Engineer: The target is an ABM domain-containing protein from Allomuricauda nanhaiensis.

Target sequence: MKNRVLLILLSVLVGNLACKKPKTNNTMIIEITKFQLKDGVTEDIFNQASLEFNKNYCSRCEGLVRRHLVKTDNGYMDIFLWKSREHVEKVQETFMQDEDAMKFASMIDTVGFEMKNYEAVGIYNFNN

Starting minibinder sequence: DEDLAELFDEFLKSEEGEEIVEEAVEALDEYAGDPDKRKIFTDGFILYMVIEFDEFIEEKEKQ

Co-folded model of the target and the binder:
């Protein structure tokens, strides 16, 4: 009696684990954030923080392929290319624990902040 | 608005939200006695919460 209940519970657990991870498409992800800096954050301060963020955090992010930090008319756009959605999700689980990542985030005005992830249906690189 | 406040309360009570808050408390405890690090963390945490809450809303809307 007890052994049958345990086997049922284990079978449900194993079945849930097997169904929880369907075949992931290895589609790459383009993450785009748009933002302005908080009042009092100069471009020089932000650029230095961006270099430290890139050196100490981004360089160690599994699956991060490319980053472009863009200055726009009203602020900045940060564009990341990731190997998969799973890599983006893992970074978000650990981002808050990294001092350089949080320092970078601390300079961003939450008013007007936008972040969107796009499935990259084509990535084209050239050595012209 | 009132619907957004209800959704935020639901987010905070979710498994993910409880984990995020627990990690934030641990980080703030680690930075006890360092007001500069606490301020940097707190400012960054606000943005982190905006990101995570927006994702929670998007997932909610797919249901």

Analyst: The structures and the effects on binding all come from computation, not from measurement.

Engineer: The first step is E16R, in the binder's second helix. What does it do?

Analyst: It is predicted to leave the stability of the complex about the same. Glu16 has no steady contact with the target, and the longer, positive arginine only grazes the target's Gln92 and Glu93. The binder shifts its position, and its Tyr31 settles against the target's Glu99, but this brings no clear gain. The starting design stays.

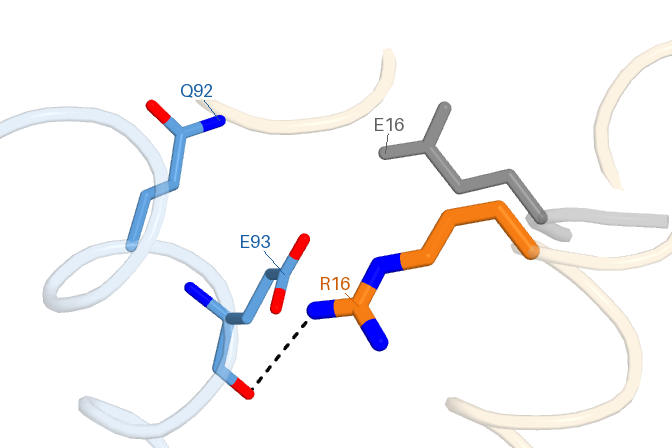
E16R near the target's Gln92 and Glu93, with the old side chain in gray, the new one in orange and target residues in blue. These views use one predicted model apiece and draw its polar contacts as dashes; only those that persist from model to model count as bonds in the text.

Engineer: What about L47V, in the binder's third helix?

Analyst: That swap is predicted to destabilize the complex. Leu47 nestles among the target's Ala105, Ile108, Thr110 and Phe113, a largely nonpolar patch. With valine there is no reliable placement of the binder, so its new contacts are unknown. Valine is shorter and less at home in a helix, and either trait could explain the loss. Leucine stays.

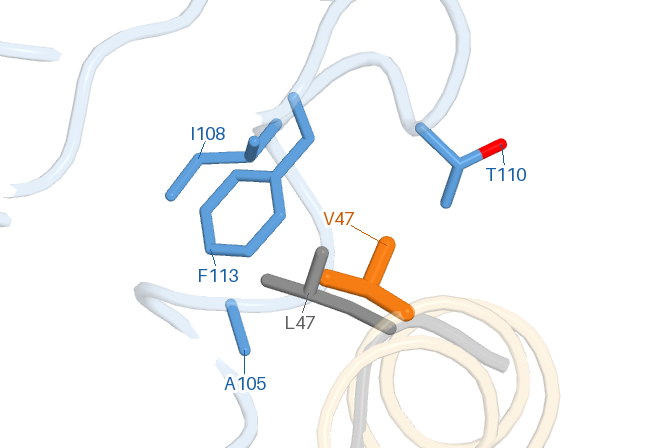
L47V overlaid on the earlier design's pose, with the target's Ala105, Ile108, Thr110 and Phe113.

Engineer: And D43N, Y48K and E55D together, all in that same helix?

Analyst: The prediction is a less stable complex, so none is kept. The binder's Asp43 forms a salt bridge with the target's Lys38 and rests against Ser106. Its Tyr48 lies on the target's Phe95 and Met96 and hydrogen-bonds to the backbone of Gln92, and its Glu55 also hydrogen-bonds to Gln92. The swaps remove a charge, replace an aromatic ring with a charged chain and shorten an acid. The variant has no dependable binding arrangement, and the loss can't be assigned to any one swap.

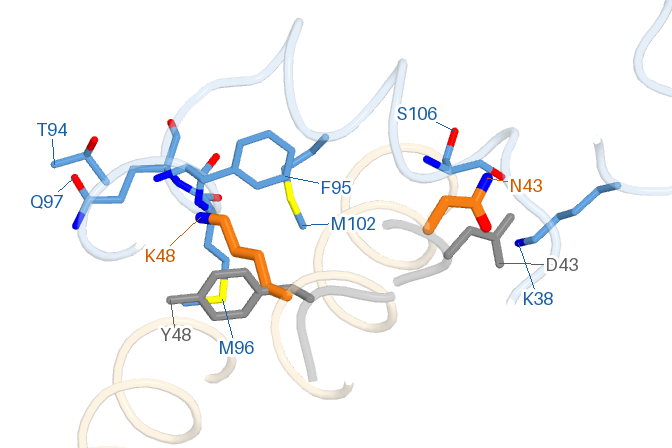
D43N and Y48K overlaid on the earlier design's pose, with target residues including Lys38, Phe95, Met96 and Ser106.

Engineer: How does F45D fare, also in the third helix?

Analyst: It is predicted to destabilize the complex and is dropped. The binder's Phe45 presses against the target's Met96, while the aspartate variant can't be placed with confidence. A small, charged side chain probably makes a poor partner for methionine, since it offers little nonpolar surface and is costly to pull out of water.

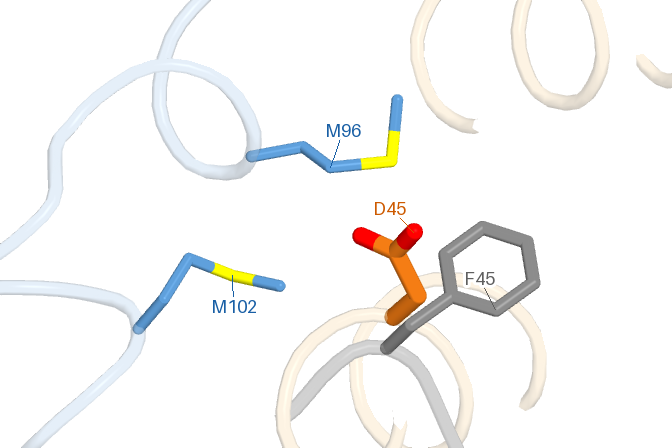
F45D overlaid on the earlier design's pose, with the target's Met96 and Met102.

Engineer: What happens next door, with G44A?

Analyst: The complex is predicted to lose stability. The binder's Gly44 just brushes the target's Met102, Ala105 and Ser106, and with alanine the binding arrangement becomes uncertain. Alanine normally suits a helix better, so the likely problem is space: the helices may approach too closely here for even a methyl group. Glycine stays.

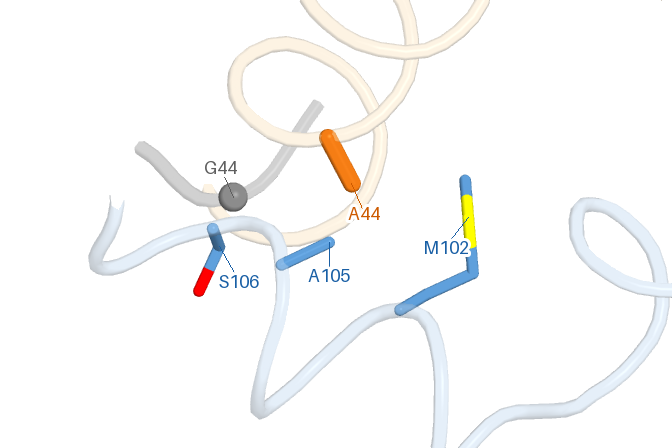
G44A beside the target's Met102, Ala105 and Ser106.

Engineer: Back in the binder's second helix, what does E23L do?

Analyst: Predicted stability hardly changes. Glu23 leans on the target's Met96, whereas leucine meets the target's Ile8 instead. Trading one contact for another may simply come out even, and the starting design remains the best design so far.

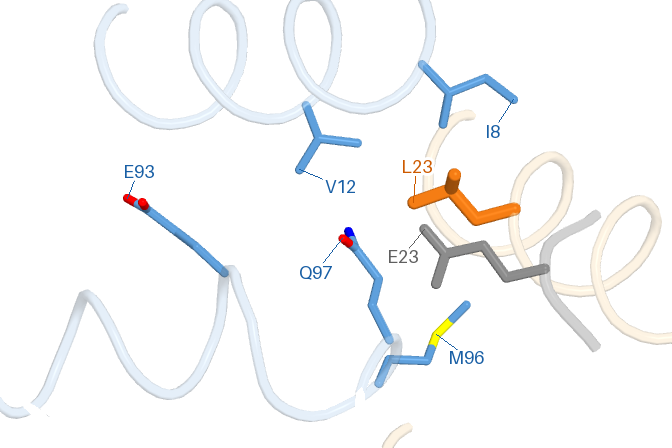
E23L with the target's Ile8, Val12, Glu93, Met96 and Gln97.

Engineer: What about D54Q, farther along the binder's third helix?

Analyst: This swap is predicted to stabilize the complex greatly, and it is carried forward. Asp54 has no steady target contact, and glutamine only skims the target's Phe113 and Met115. So light a touch doesn't explain so large a gain. It may help to remove a negative charge beside nonpolar residues, and glutamine also favors a helix more than aspartate does.

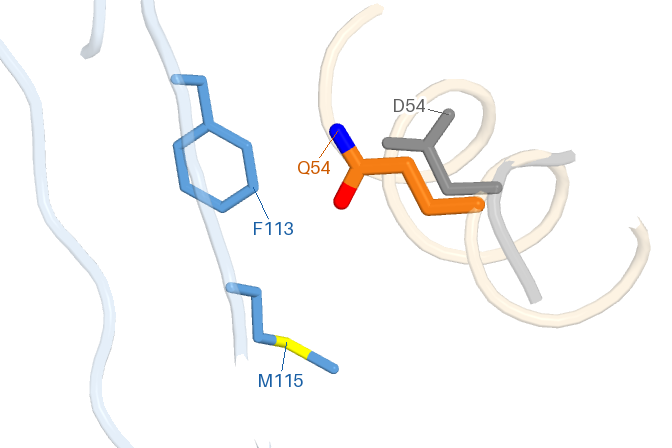
D54Q near the target's Phe113 and Met115.

Engineer: With Gln54 in place, what comes of I40D, earlier in that helix?

Analyst: It is predicted to destabilize the complex severely. The binder's Ile40 lies against the target's Lys103, and the aspartate variant finds no convincing placement. An acid might seem a natural partner for lysine, but most of a lysine side chain is hydrocarbon. Isoleucine probably uses that stretch, which aspartate can't cover as well. Ile40 stays.

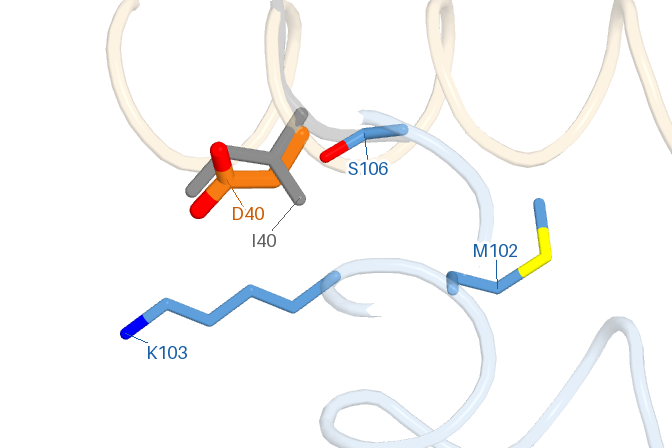
I40D overlaid on the earlier design's pose, with the target's Met102, Lys103 and Ser106.

Engineer: And E16R again, now on the design carrying Gln54?

Analyst: Once more, the complex is predicted to be about as stable as before. Arginine reaches the fringe of the target's Gln92 and Glu93, where glutamate has no lasting contact. The binder's Glu52 also gains a hydrogen bond to Gln92, but there is no clear benefit and the swap isn't kept.

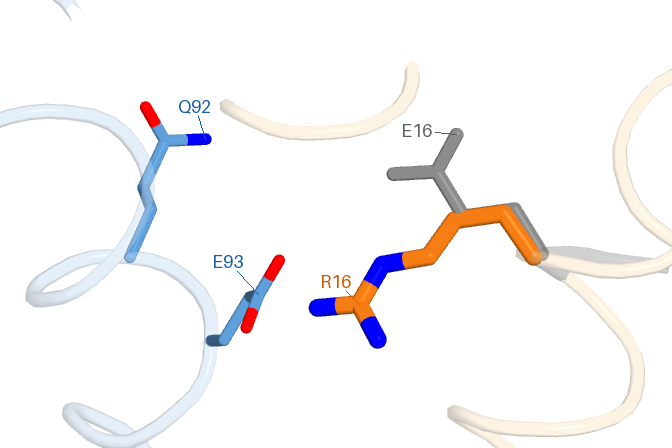
E16R in the Gln54 design, near the target's Gln92 and Glu93.

Engineer: How about A27K, in the binder's second helix?

Analyst: It is predicted to stabilize the complex. Ala27 makes no steady contact, while lysine is long enough to lie against the target's Gln97. That added contact is a plausible source of the gain, and a positive charge may also be welcome on such an acidic binder. Lys27 joins Gln54 in the best design so far.

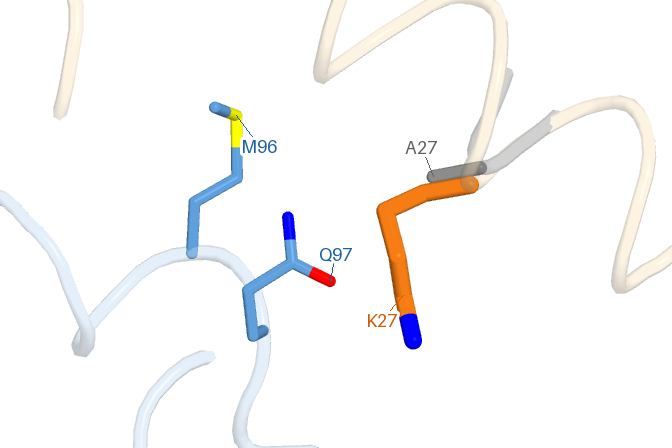
A27K with the target's Met96 and Gln97.

Engineer: What does E18Q do, in the same helix?

Analyst: It leaves the predicted stability essentially unchanged. Neither glutamate nor glutamine at this binder position holds a contact with the target, so the lost charge probably matters little. Glu18 stays.

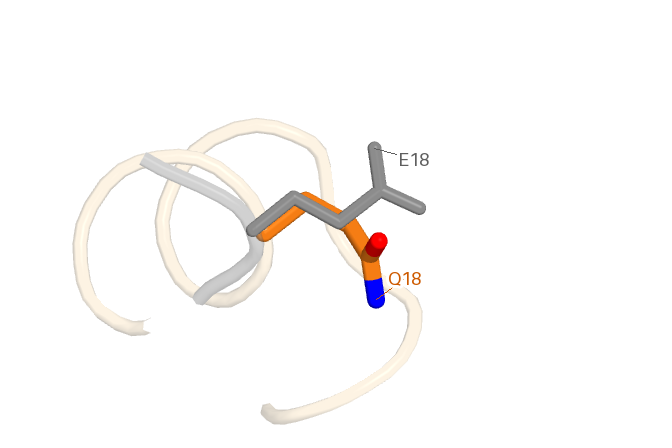
E18Q, with no target residue close enough to be drawn.

Engineer: And D43Y, in the binder's third helix?

Analyst: A large loss of stability is predicted, and the swap is dropped. Aspartate pairs with the target's Lys38 and sits against Ser106. Tyrosine is bulky and can't form that salt bridge, and this variant has no trustworthy binding arrangement. The earlier step containing D43N also removes the charge and fares poorly, though its other swaps cloud the comparison. A compact acid seems to suit this spot.

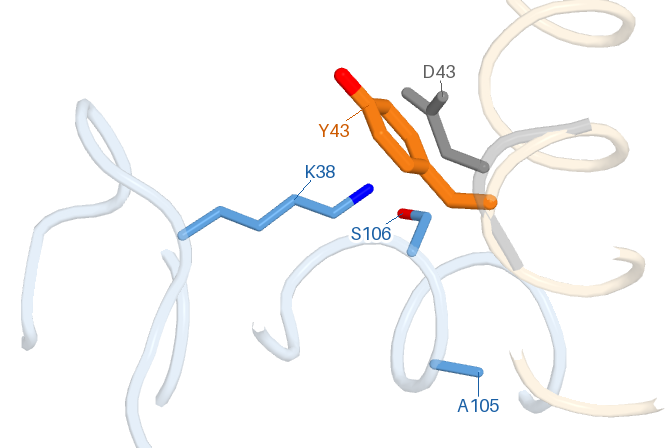
D43Y overlaid on the earlier design's pose, with the target's Lys38, Ala105 and Ser106.

Engineer: Binder position 45 comes up again with F45I. What is the result?

Analyst: This is predicted to destabilize the complex sharply, so Phe45 stays. Isoleucine keeps the contact with the target's Met96 and adds one with Met102, and a like-charge approach between the binder's Glu30 and the target's Glu99 disappears. Those changes don't account for the loss. Since aspartate also fares poorly here, the position may need the size and flat shape of an aromatic ring, either against methionine or within the binder's own fold.

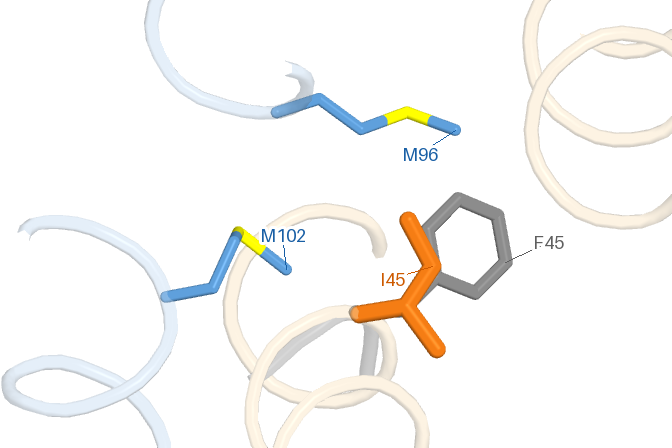
F45I beside the target's Met96 and Met102.

Engineer: What about K37V, near the start of the binder's third helix?

Analyst: The complex is predicted to become much less stable. Lys37 forms a salt bridge with the target's Glu99, and the valine variant can't be positioned reliably. Valine has neither the reach nor the charge for that pairing, which likely explains the loss. Lysine stays.

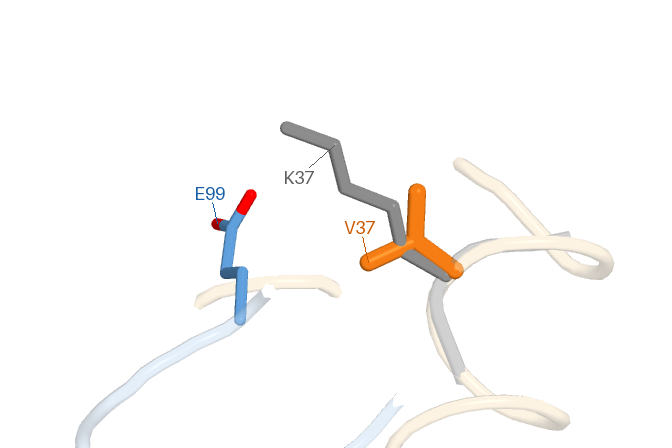
K37V overlaid on the earlier design's pose, with the target's Glu99.

Engineer: The next step combines E16R and E23Q in the second helix with F41Y in the third. How does it fare?

Analyst: Together they are predicted to stabilize the complex, and all three are carried forward. Unlike Glu16, the binder's Arg16 hydrogen-bonds to the backbone of the target's Gln92. Gln23 keeps glutamate's contact with the target's Met96 and adds a hydrogen bond to Gln97. Phe41 rests on the target's Met96 and Met102, while tyrosine stays against Met102 and uses its hydroxyl to bond to the Met96 backbone.

Elsewhere, the binder's Ile20 comes against Met96, its Glu30 no longer crowds the target's Glu99, and its Tyr48 loses the bond to the Gln92 backbone. The new hydrogen bonds may supply the gain, but no single swap can take the credit. E16R alone makes little difference in either earlier step.

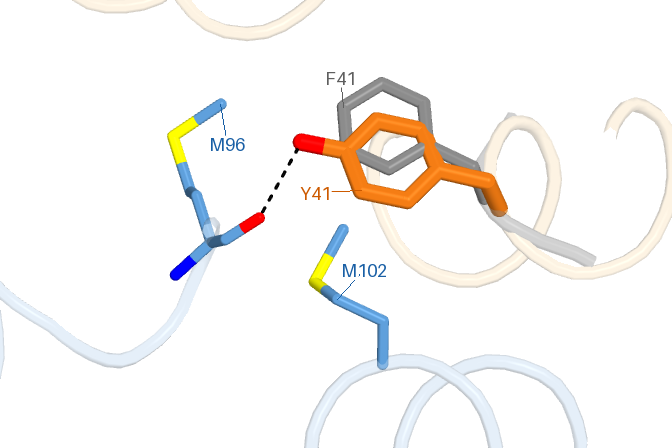
F41Y, one of the swaps in this step, with the target's Met96 and Met102.

Engineer: On that design, what does I51A do in the third helix?

Analyst: It is predicted to destabilize the complex. The binder's Ile51 spans the target's Phe113 and Met115, while alanine reaches only Phe113. The binder's Tyr48 regains its bond to the Gln92 backbone, and its Gln54 makes one to the Phe113 backbone, but these apparently don't make up for the lost nonpolar bulk. Isoleucine stays.

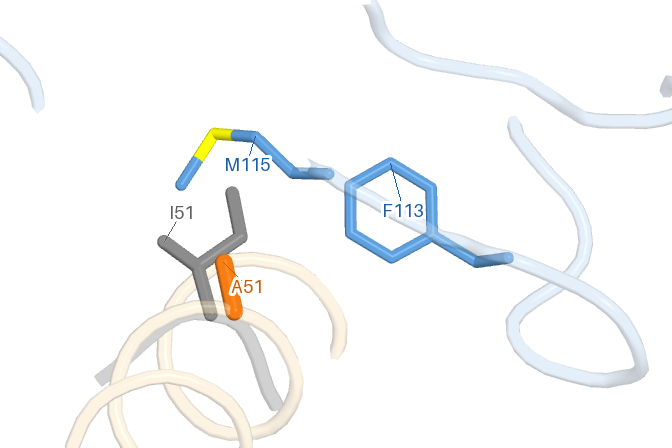
I51A beside the target's Phe113 and Met115.

Engineer: And R16M and I20D in the second helix, along with I51T?

Analyst: That combination is predicted to destabilize the complex greatly and is dropped. Methionine loses arginine's hydrogen bond to the backbone of the target's Gln92 and scarcely reaches that residue. Asp20 still meets the target's Met96, and Thr51 still meets Phe113 and Met115, but both put polar groups where isoleucine offers hydrocarbon. The binder's Glu52 gains contact and a hydrogen bond with Gln92. Poorer chemical matching could explain the loss, though the effects of the swaps can't be separated.

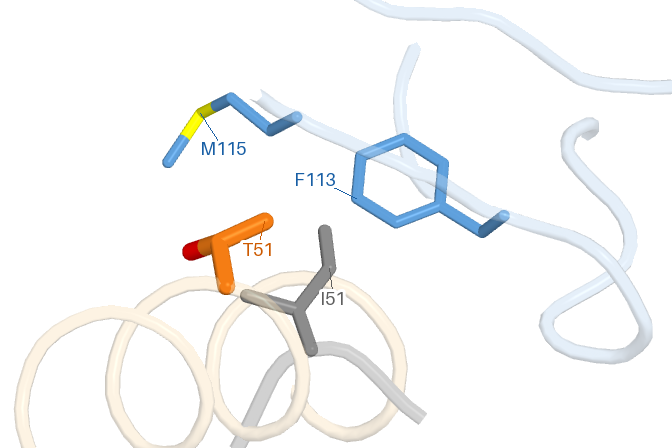
I51T, one of the swaps in this step, with the target's Phe113 and Met115.

Engineer: What about D34N, in the loop before the binder's third helix?

Analyst: The prediction is a less stable complex, so Asp34 stays. Neither side chain has a steady target contact, which leaves the result unexplained by the interface. Aspartate might help hold the loop or the start of the helix in shape.

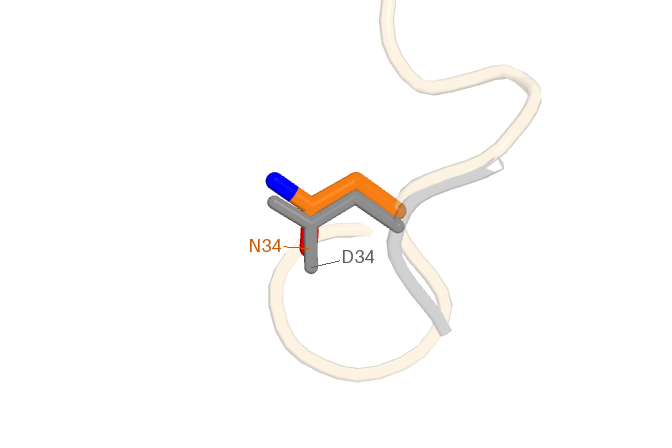
D34N, with no target residue near enough to be shown.

Engineer: Which design comes out best overall?

Analyst: The one carrying E16R, E23Q, A27K, F41Y and D54Q. Its complex is predicted to be far more stable than the starting one, and its interface is modelled with confidence.

Final sequence: DEDLAELFDEFLKSERGEEIVEQAVEKLDEYAGDPDKRKIYTDGFILYMVIEFQEFIEEKEKQ

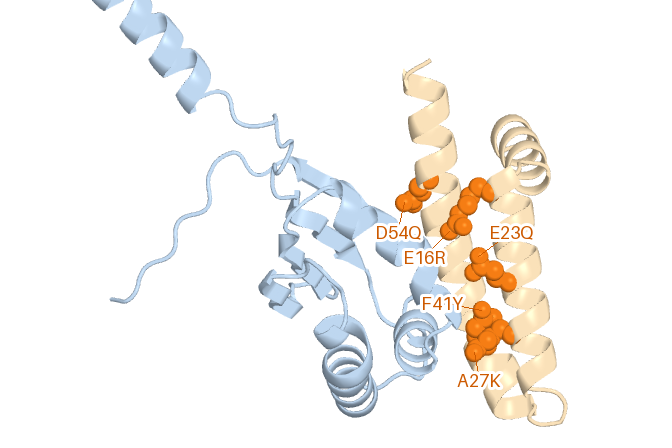
The whole final complex, with the target in pale blue, the binder in pale orange and the side chains that differ from the start as orange spheres.

Engineer: So what does this target want from a binder?

Analyst: The predictions favor a nonpolar center, supplied mainly by the binder's third helix. Aromatic rings at binder positions 41, 45 and 48 cover the target's Phe95, Met96 and Met102, with Ile20 also against Met96. The binder's Leu47, Val50 and Ile51 cover the patch running from the target's Ala105 to Met115, and its Ile40 lies along Lys103. Glycine is favored at binder position 44.

Around that center, they favor opposite charges, pairing the binder's Lys37 with the target's Glu99 and its Asp43 with Lys38. In the final model, the binder's Arg16 and Glu55 hydrogen-bond to the target's Gln92, its Gln23 to Gln97, its Tyr31 to Glu99 and its Tyr41 to the Met96 backbone. The gains traceable to single swaps come at the edge, from lysine at binder position 27 and especially glutamine at 54.

The predictions argue against shrinking the nonpolar side chains, putting acids in their place, crowding position 44, breaking either salt bridge or replacing the loop's Asp34 with asparagine.